# Antibody variants against galt-1

An arginine on a loop of galt-1, a beta-1,4-galactosyltransferase from Caenorhabditis elegans, meets both an acidic and a basic side chain of the antibody Fv studied here. The surrounding site mixes hydrophobic residues, charges and accessible backbone. All structures and effects on binding are computational predictions, not measurements.

Target: KMSICVPALFGNGYDAKRIVEFIELNTLQGIEKIYIYTNQKELDGSMKKTLKYYSDNHKITLIDYTLPFREDGVWYHGQLATVTDCLLRNTGITKYTFFNDFDEFFVPVIKSRTLFETISGLFEDPTIGSQRTALKYINAKIKSAPYSLKNIVSEKRIETRFTKCVVRPEMVFEQGIHHTSRVIQDNYKTVSHGGSLLRVYHYKDK

Starting antibody: VH: QVQLVESGGGVVQPGRSLRLSCAASGFTFSSYFMNWVRQAPGKGLEWVAVIWTEGDEEYYADSVEGRFTISRDNSKNTLYLQMNGLRAEDTAVYYCARELYVDDREFDYWGQGTLVTVSS VL: EIVLTQSPDFQSVTPKEKVTITCRASQRISSYLHWYQQKPDQSPKLLIKRASESFSGVPSRFSGSGSGTDFTLTINSLEAEDAAAYYCHQFYNWPYTFGPGTKVDIK

This is the structural model for those sequences.
């Protein structure tokens, strides 16, 4: 019913612990499939081993994405390619697809509601193809997992420039990293959610 | 027993400032979102502002954004509303209300209100 | 901003008769709507949460229904103490909004 698309994984900004937390916490929230695109030249051995473990155990679908040339501007266009590929993999199969990074979590604000219940309510209007919401930065110096509300020590600001989306994949023609660029029909909508029911927490390492 | 008691209302001139307080007792104050809701004489209810449990997020009605500031002190079990640049249309009874965010976000208890009158 | 409208503005009703109050949202809000009662010179009190669930201690004569854009509060057999203003309130998105209210009086 729900899936996550993670863009190409570059650099050494993520360790195996973060990937484990990401996969396990989202599985607990009811995410059934996580699509991960990796440039294997950018990953250390611990990261490769962790991704292979979850792929072998059917928790993720790991897609090797290695660019033939390395140029500073190419990663952005490479990310758009992985986003588009992931959108198409989910079209006609998945009800709701999330687009976010390994350090970002979509979380219901109402504790008694599941993520699926929350998303279903936000998409009750059948013409909505995409919901975008601002993210809230969380100070990563917290010693505990991000899933627990006890662990929230957050910055006051809501980031509105780098929003993240959950979509009905069959209604989206062109998906960006932070927005849905085009829906397939003029009567379908992209909307913004102000955070009263659903939040995106972005965990910063510093 | 849950109690919410507003104070700080009064008569002020336009352009001046006023600070409202809401003293909470009978519950774990830090576990609830807190709201201000106002009602002009003879009129309906108007939501003003909300503050989250740790005081880290605040949202405002468009009519007051930039002029009003909601805040809380969990160590004193007190909610505040700092009202700057007051206008005649801010004349109202101001209620504090607690919001139950672990269920359906209902305002299950309200204070008795404090009257703010803005007149020259 | 999500605008809520209510109908009727005012209703004068014979005791024991049925009262129907409607609330209409400017966009679909699922069931993210509450109903409040405000008796004269009193603070509002919660009646119905999430469109249809009675709050603790609310008499069974009060019921709510609806989803999407159209919501109804029903008082099946009006009692004298039910003379009050009734407000719908959406919690779908910020800013939160209230309907303009419906006054119910006893004939």
């Amino acid at each position: 019913k729900m899936s996550i698309c993670v863009p190409a994984l570059f650099g050494n900004g993520y360790d195996a612990k973060r990937i484990v937390e990401f996969i396990e916490l989202n599985t607990l929230q009811g995410i059934e499939k996580i699509y991960i695109y990796t440039n294997q030249k950018e990953l250390d051995g611990s990261m490769k081993k962790t991704l292979k473990y979850y792929s072998d155990n059917h928790k993720i679908t790991l897609i090797d994405y290695t660019l033939p040339f390395r140029e500073d501007g190419v990663w952005y266009h490479g990310q758009l390619a992985t986003v588009t590929d992931c959108l198409l993999r989910n079209t006609g199969i998945t009800k709701y697809t999330f687009f976010n990074d390994f350090d970002e979590f979509f979380v219901p604000v109402i504790k008694s509601r599941t993520l699926f219940e929350t998303i279903s309510g936000l998409f009750e209007d059948p013409t909505i193809g995409s919901q975008r919401t601002a993210l809230k930065y969380i100070n990563a110096k917290i010693k505990s997992a991000p899933y627990s509300l006890k662990n929230i020590v957050s910055e006051k600001r809501i980031e509105t420039r780098f929003t993240k989306c959950v979509v009905r994949p069959e209604m989206v023609f062109e998906q960006g990293i932070h927005h849905t660029s085009r829906v397939i029909q003029d009567n379908y909508k992209t909307v913004s959610h102000g955070g009263s029911l659903l939040r995106v927490y972005h965990y910063k390492d510093k | 027993q849950v109690q919410l008691v507003e104070s700080g209302g009064g008569v002020v001139q336009p352009g001046r400032s006023l600070r409202l307080s809401c003293a909470a007792s009978g519950f774990t104050f830090s576990s609830y979102f807190m709201n201000w809701v106002r009602q002009a004489p003879g009129k309906g209810l108007e939501w003003v502002a909300v503050i989250w449990t740790e005081g880290d997020e605040e949202y405002y009605a468009d009519s007051v954004e930039g002029r009003f500031t909601i805040s809380r002190d969990n160590s004193k079990n007190t909610l505040y509303l700092q009202m700057n640049g007051l206008r005649a249309e801010d004349t109202a009874v101001y209620y504090c209300a607690r919001e139950l965010y672990v269920d359906d976000r209902e305002f299950d208890y309200w204070g008795q209100g404090t009257l703010v009158t803005v007149s020259s | 901003e999500i605008v809520l409208t209510q109908s009727p503005d005012f209703q004068s009703v014979t005791p024991k008769e049925k009262v129907t109050i409607t609330c209409r949202a400017s966009q679909r809000i699922s069931s993210y709507l509450h109903w409040y009662q405000q008796k004269p010179d009193q603070s509002p009190k919660l009646l119905i949460k999430r469109a249809s669930e009675s709050f603790s201690g609310v008499p069974s004569r009060f019921s709510g229904s609806g989803s999407g854009t159209d919501f109804t509060l029903t008082i099946n057999s009006l009692e004298a103490e039910d003379a009050a203003a009734y407000y719908c309130h959406q919690f779908y998105n910020w800013p939160y909004t209230f309907g303009p209210g419906t006054k119910v009086d006893i004939k």

Numbering runs sequentially along each chain; heavy and light residues are the antibody's. Each variant is made from and compared with the template, the best design so far.

## 1. Heavy aspartate 103 to valine

Heavy Asp103, in CDR-H3, only grazes target Ile110 and Ser112. What does valine do here?

Result: Predicted affinity is about the same, and the template stays. The Val103 backbone hydrogen-bonds to target Ser112, apparently too small a gain to matter alone.

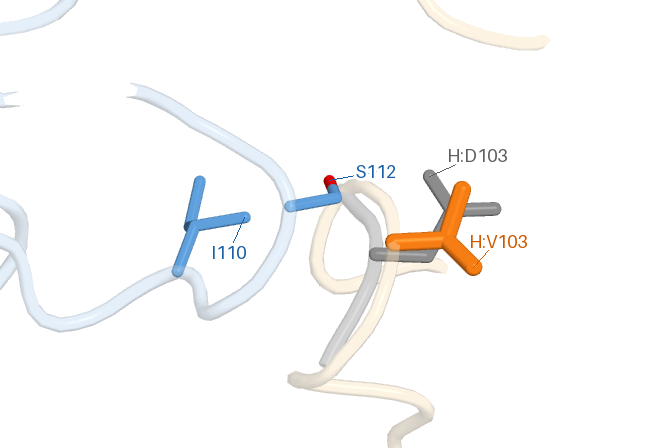
Heavy aspartate 103 (gray) to valine (orange), with target Ile110 and Ser112 (blue). Here and below, any dashes link polar atoms that lie close in one sampled model; only those that persist from model to model count as bonds in the text.

## 2. Light tyrosine 92 to tryptophan

Light Tyr92, in CDR-L3, rests against target Leu122 and Leu197, hydrogen-bonding to the Leu122 backbone and, through its own backbone, to target Ser196. How does a larger ring fare?

Result: Predicted binding is essentially unchanged, so tyrosine stays. Trp92 loses the Leu122 hydrogen bond but adds packing with target Gly121, changes that may cancel.

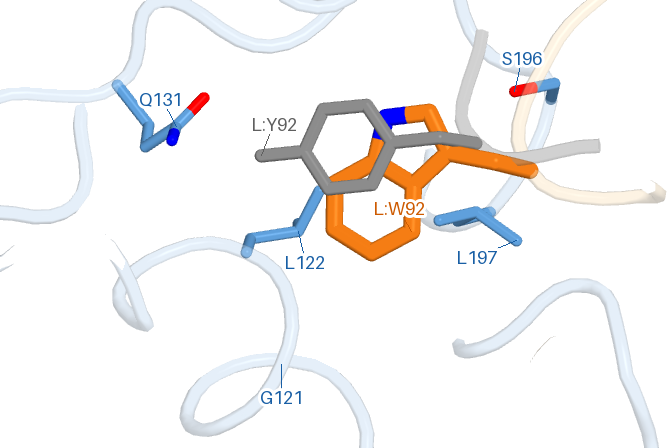
Light tyrosine 92 to tryptophan, with target Gly121, Leu122, Ser196 and Leu197.

## 3. Heavy aspartate 103 to threonine

Heavy Asp103 still has little contact with target Ile110 and Ser112. What happens with threonine?

Result: The mutation is predicted to improve binding and enters the template. The Thr103 backbone hydrogen-bonds to target Ser112, and heavy Tyr101 pairs backbones with target Lys111. Valine also removes the charge and bonds to Ser112, so threonine's polarity may be the difference.

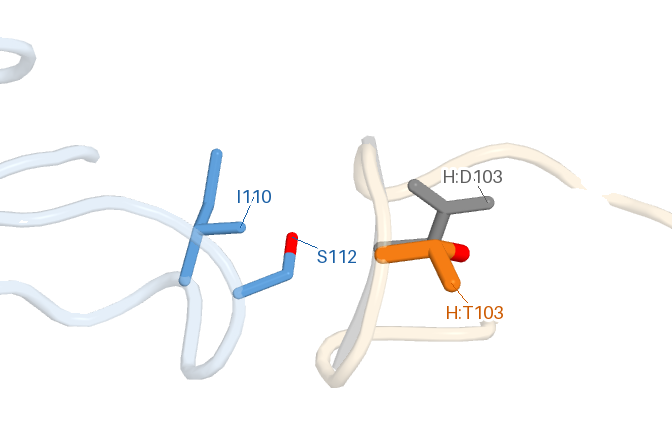
Heavy aspartate 103 to threonine, with target Ile110 and Ser112.

## 4. Heavy valine 102 to methionine

Heavy Val102, in CDR-H3, lies against target Lys111 while its backbone hydrogen-bonds to target Ser112. What follows from a longer hydrophobic side chain?

Result: Predicted affinity decreases sharply, and the template stands. Met102 still touches Lys111 but keeps only part of the bonding to Ser112, and heavy Tyr101 shifts from target Lys111 to Val109. The hydrophobic bulk may displace the antibody loop.

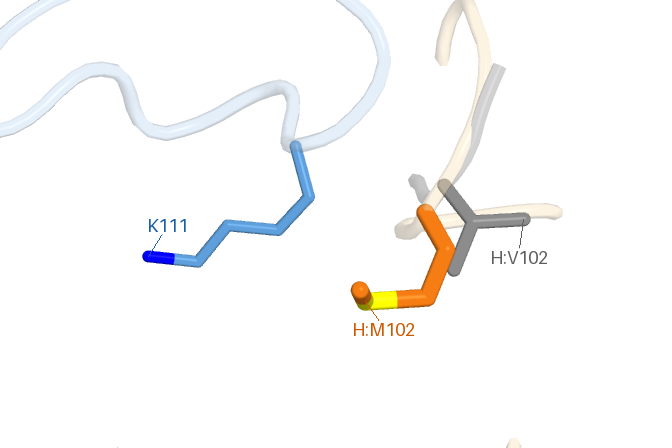
Heavy valine 102 to methionine, with target Lys111.

## 5. Heavy arginine 105 to asparagine

Heavy Arg105, in CDR-H3, leans on target Ile110 and hydrogen-bonds to the backbone of target Ser196. How does short, polar asparagine compare?

Result: This variant is a far poorer predicted binder and is set aside. Its modelled placement is too uncertain to give contacts, though asparagine plausibly lacks the hydrocarbon length to cover Ile110.

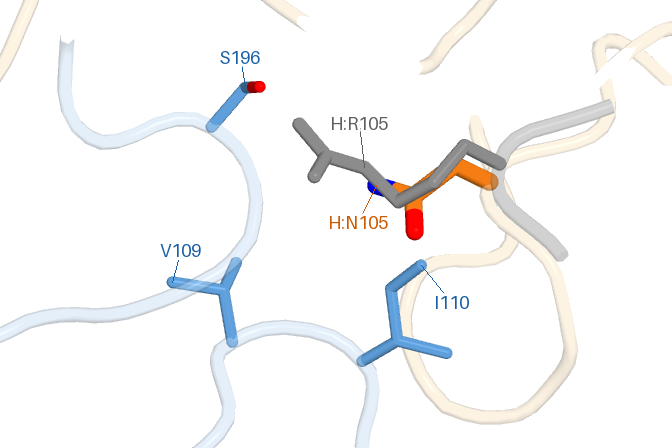
Heavy arginine 105 to asparagine, with target Val109, Ile110 and Ser196.

## 6. Light serine 30 to glutamine

Light Ser30, in CDR-L1, sits against Gly121 and Glu124 of a target helix. What does lengthening it to glutamine do?

Result: The variant is predicted to bind more weakly, so serine remains. Gln30 keeps that packing and adds a backbone hydrogen bond to Glu124, but heavy-chain hydrogen bonds to target Lys111, Ser154 and Arg199 disappear. The larger residue may nudge the whole antibody.

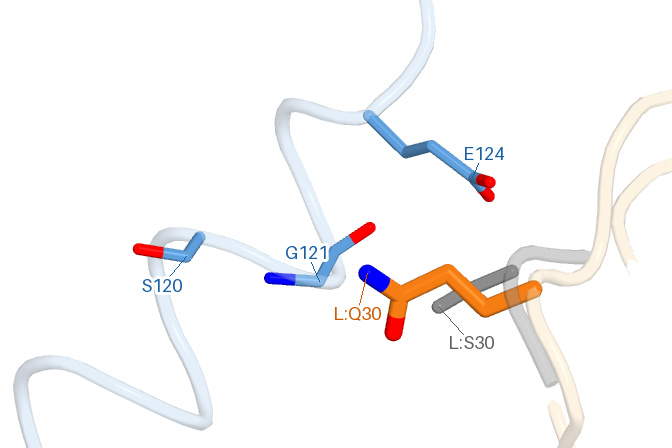
Light serine 30 to glutamine, with target Ser120, Gly121 and Glu124.

## 7. Heavy valine 102 to glutamate

Heavy Val102 touches target Lys111 and bonds through its backbone to target Ser112. What is the effect of an acid?

Result: Predicted affinity increases, making this the template. Glu102 preserves those contacts and adds a salt bridge to Lys111. A polar tip probably suits the lysine's surroundings better than valine or methionine does.

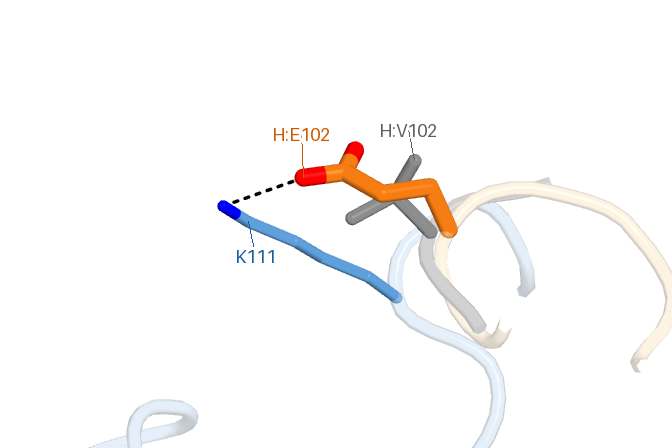
Heavy valine 102 to glutamate, with target Lys111.

## 8. Heavy arginine 105 to valine

Heavy Arg105 reaches both target Ile110 and the Ser196 backbone. How does a small hydrophobic residue perform?

Result: The mutation is predicted to impair binding and is dropped. Val105 touches Ile110 without bonding to Ser196, while heavy Phe33 and Trp52 lose packing with target Val109 and Arg199, respectively. Valine may be too short to fill the space without rearrangement.

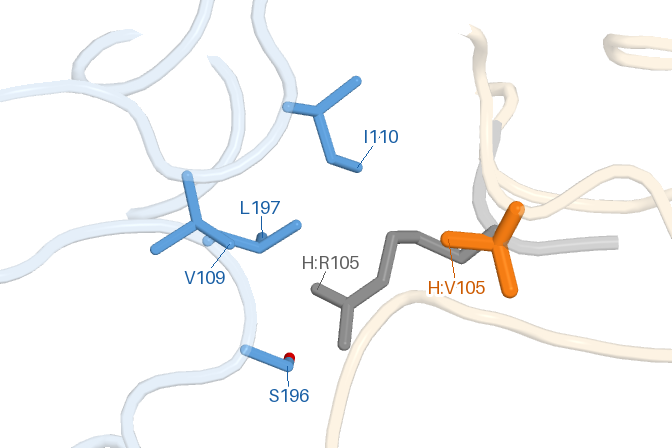
Heavy arginine 105 to valine, with target Val109, Ile110, Ser196 and Leu197.

## 9. Heavy glutamate 102 to glutamine

Heavy Glu102 lies against target Lys111, forming a salt bridge, and bonds to target Ser112. What happens without its charge?

Result: Predicted affinity holds roughly level, and glutamate stays. Gln102 loses the Lys111 contacts but retains backbone bonding to Ser112. The salt bridge thus seems dispensable, although one gained between heavy Glu57 and target Lys136 may compensate.

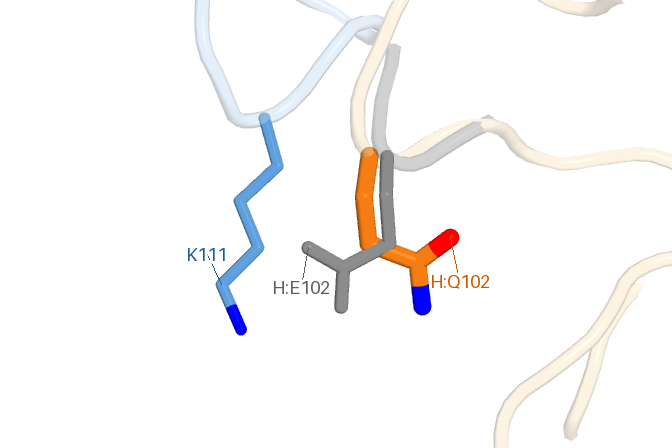
Heavy glutamate 102 to glutamine, with target Lys111.

## 10. Heavy arginine 105 to methionine

Heavy Arg105 combines packing against target Ile110 with a hydrogen bond to target Ser196. How does a long, uncharged chain compare?

Result: The variant is a comparable predicted binder, leaving the template unchanged. Met105 contacts target Val109 and Ile110, suggesting that hydrophobic packing can offset the lost hydrogen bond.

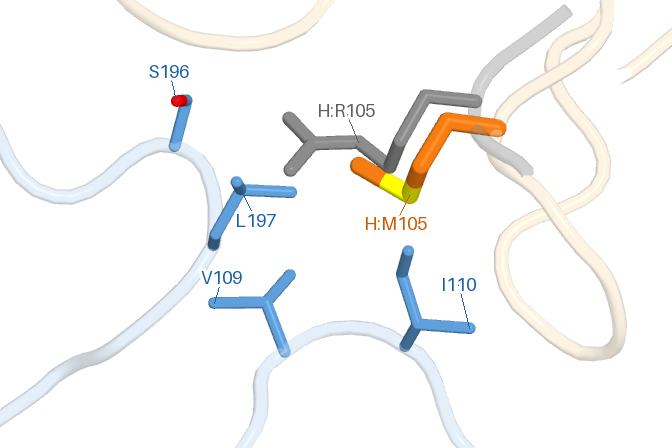
Heavy arginine 105 to methionine, with target Val109, Ile110, Ser196 and Leu197.

## 11. Heavy arginine 105 to leucine

Heavy Arg105 still contacts target Ile110 and Ser196. What does leucine do?

Result: This variant is predicted to bind more tightly and becomes the template. Leu105 rests on Ile110 without the Ser196 bond, and heavy Glu57 gains a salt bridge to target Lys136. Longer than valine and less flexible than methionine, leucine may fit this hydrophobic spot more closely.

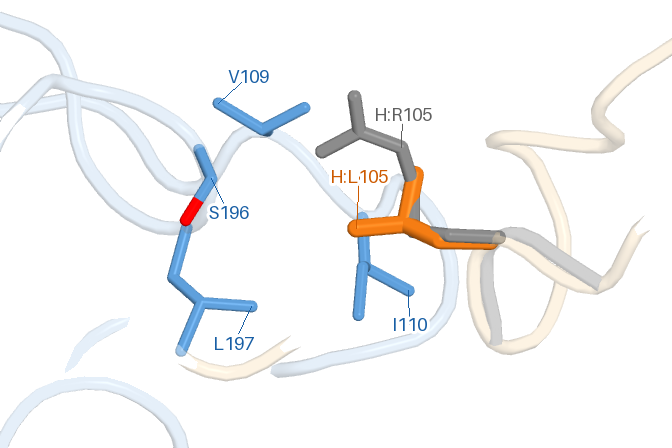
Heavy arginine 105 to leucine, with target Val109, Ile110, Ser196 and Leu197.

## 12. Light arginine 28 to asparagine

Light Arg28, in CDR-L1, lies along target Glu124 and Asp125, with a salt bridge to Glu124. How does a neutral amide fare?

Result: Predicted affinity decreases slightly, so arginine remains. Asn28 touches both acids but loses the salt bridge, which suggests a modest contribution from the charge.

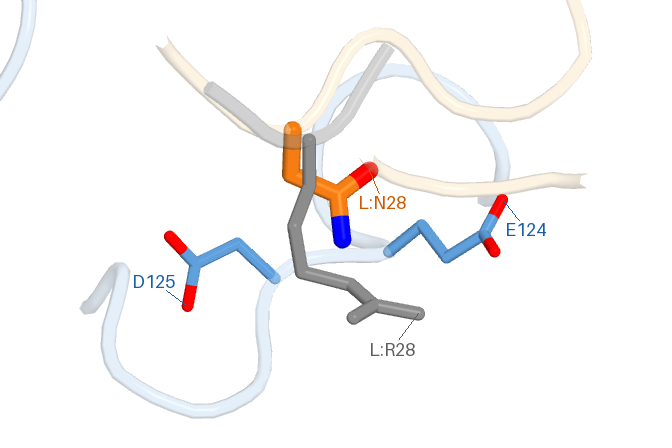
Light arginine 28 to asparagine, with target Glu124 and Asp125.

## 13. Light phenylalanine 91 to leucine

Light Phe91, in CDR-L3, presses against target Leu197. What happens when leucine replaces the ring?

Result: The variant is a poorer predicted binder and is not kept. Leu91 makes a backbone hydrogen bond to target Ser196 but loses the Leu197 contact, which probably needs the ring's reach.

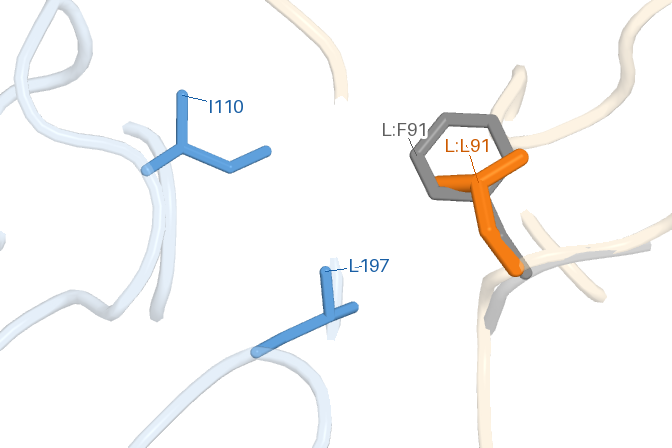
Light phenylalanine 91 to leucine, with target Ile110 and Leu197.

## 14. Heavy threonine 103 to glutamine

Heavy Thr103 hydrogen-bonds through its backbone to target Ser112. What does a longer polar residue do?

Result: Predicted binding hardly changes, and threonine stays. Gln103 makes the same bond, consistent with neutral polarity mattering more here than size.

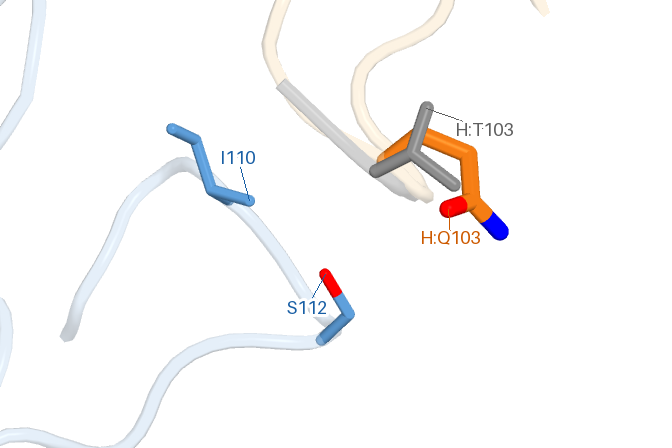
Heavy threonine 103 to glutamine, with target Ile110 and Ser112.

## What the predictions favor

The best design is variant 11, carrying heavy valine 102 to glutamate, aspartate 103 to threonine and arginine 105 to leucine. It is a far better predicted binder than the start, with a confidently modelled interface.

Final antibody: VH: QVQLVESGGGVVQPGRSLRLSCAASGFTFSSYFMNWVRQAPGKGLEWVAVIWTEGDEEYYADSVEGRFTISRDNSKNTLYLQMNGLRAEDTAVYYCARELYETDLEFDYWGQGTLVTVSS VL: EIVLTQSPDFQSVTPKEKVTITCRASQRISSYLHWYQQKPDQSPKLLIKRASESFSGVPSRFSGSGSGTDFTLTINSLEAEDAAAYYCHQFYNWPYTFGPGTKVDIK

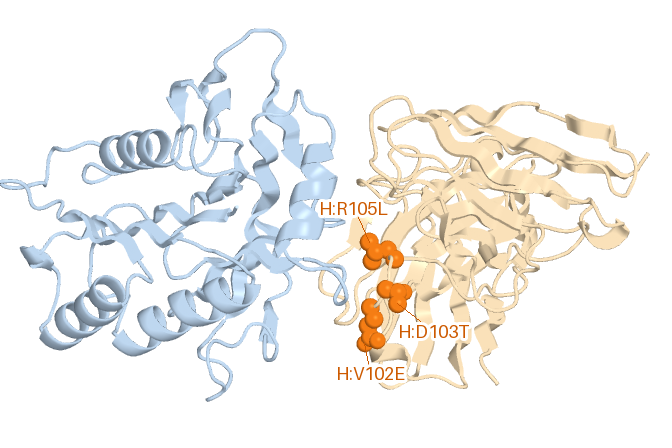
The final complex, with the target pale blue, the antibody pale orange and side chains that differ from the start as orange spheres.

The predictions favor a CDR-H3 whose backbone, at heavy 101 to 103, bonds to target Lys111 and Ser112. Heavy 102 does best with glutamate or glutamine; its salt bridge is absent from the final model, so polarity seems more important than charge. Heavy 103 prefers a neutral polar residue, and heavy 105 a leucine against target Ile110.

On the light chain, they favor Phe91 against target Leu197, tyrosine or tryptophan at 92, small Ser30 beside the helix and, mildly, Arg28 near target Glu124. Heavy Asp104 pairs with target Arg113, and heavy Asp56 and Glu57 with target Lys136, though no variant tests these positions.

For predicted affinity, avoid methionine at heavy 102, short side chains at heavy 105, glutamine at light 30 and loss of the ring at light 91.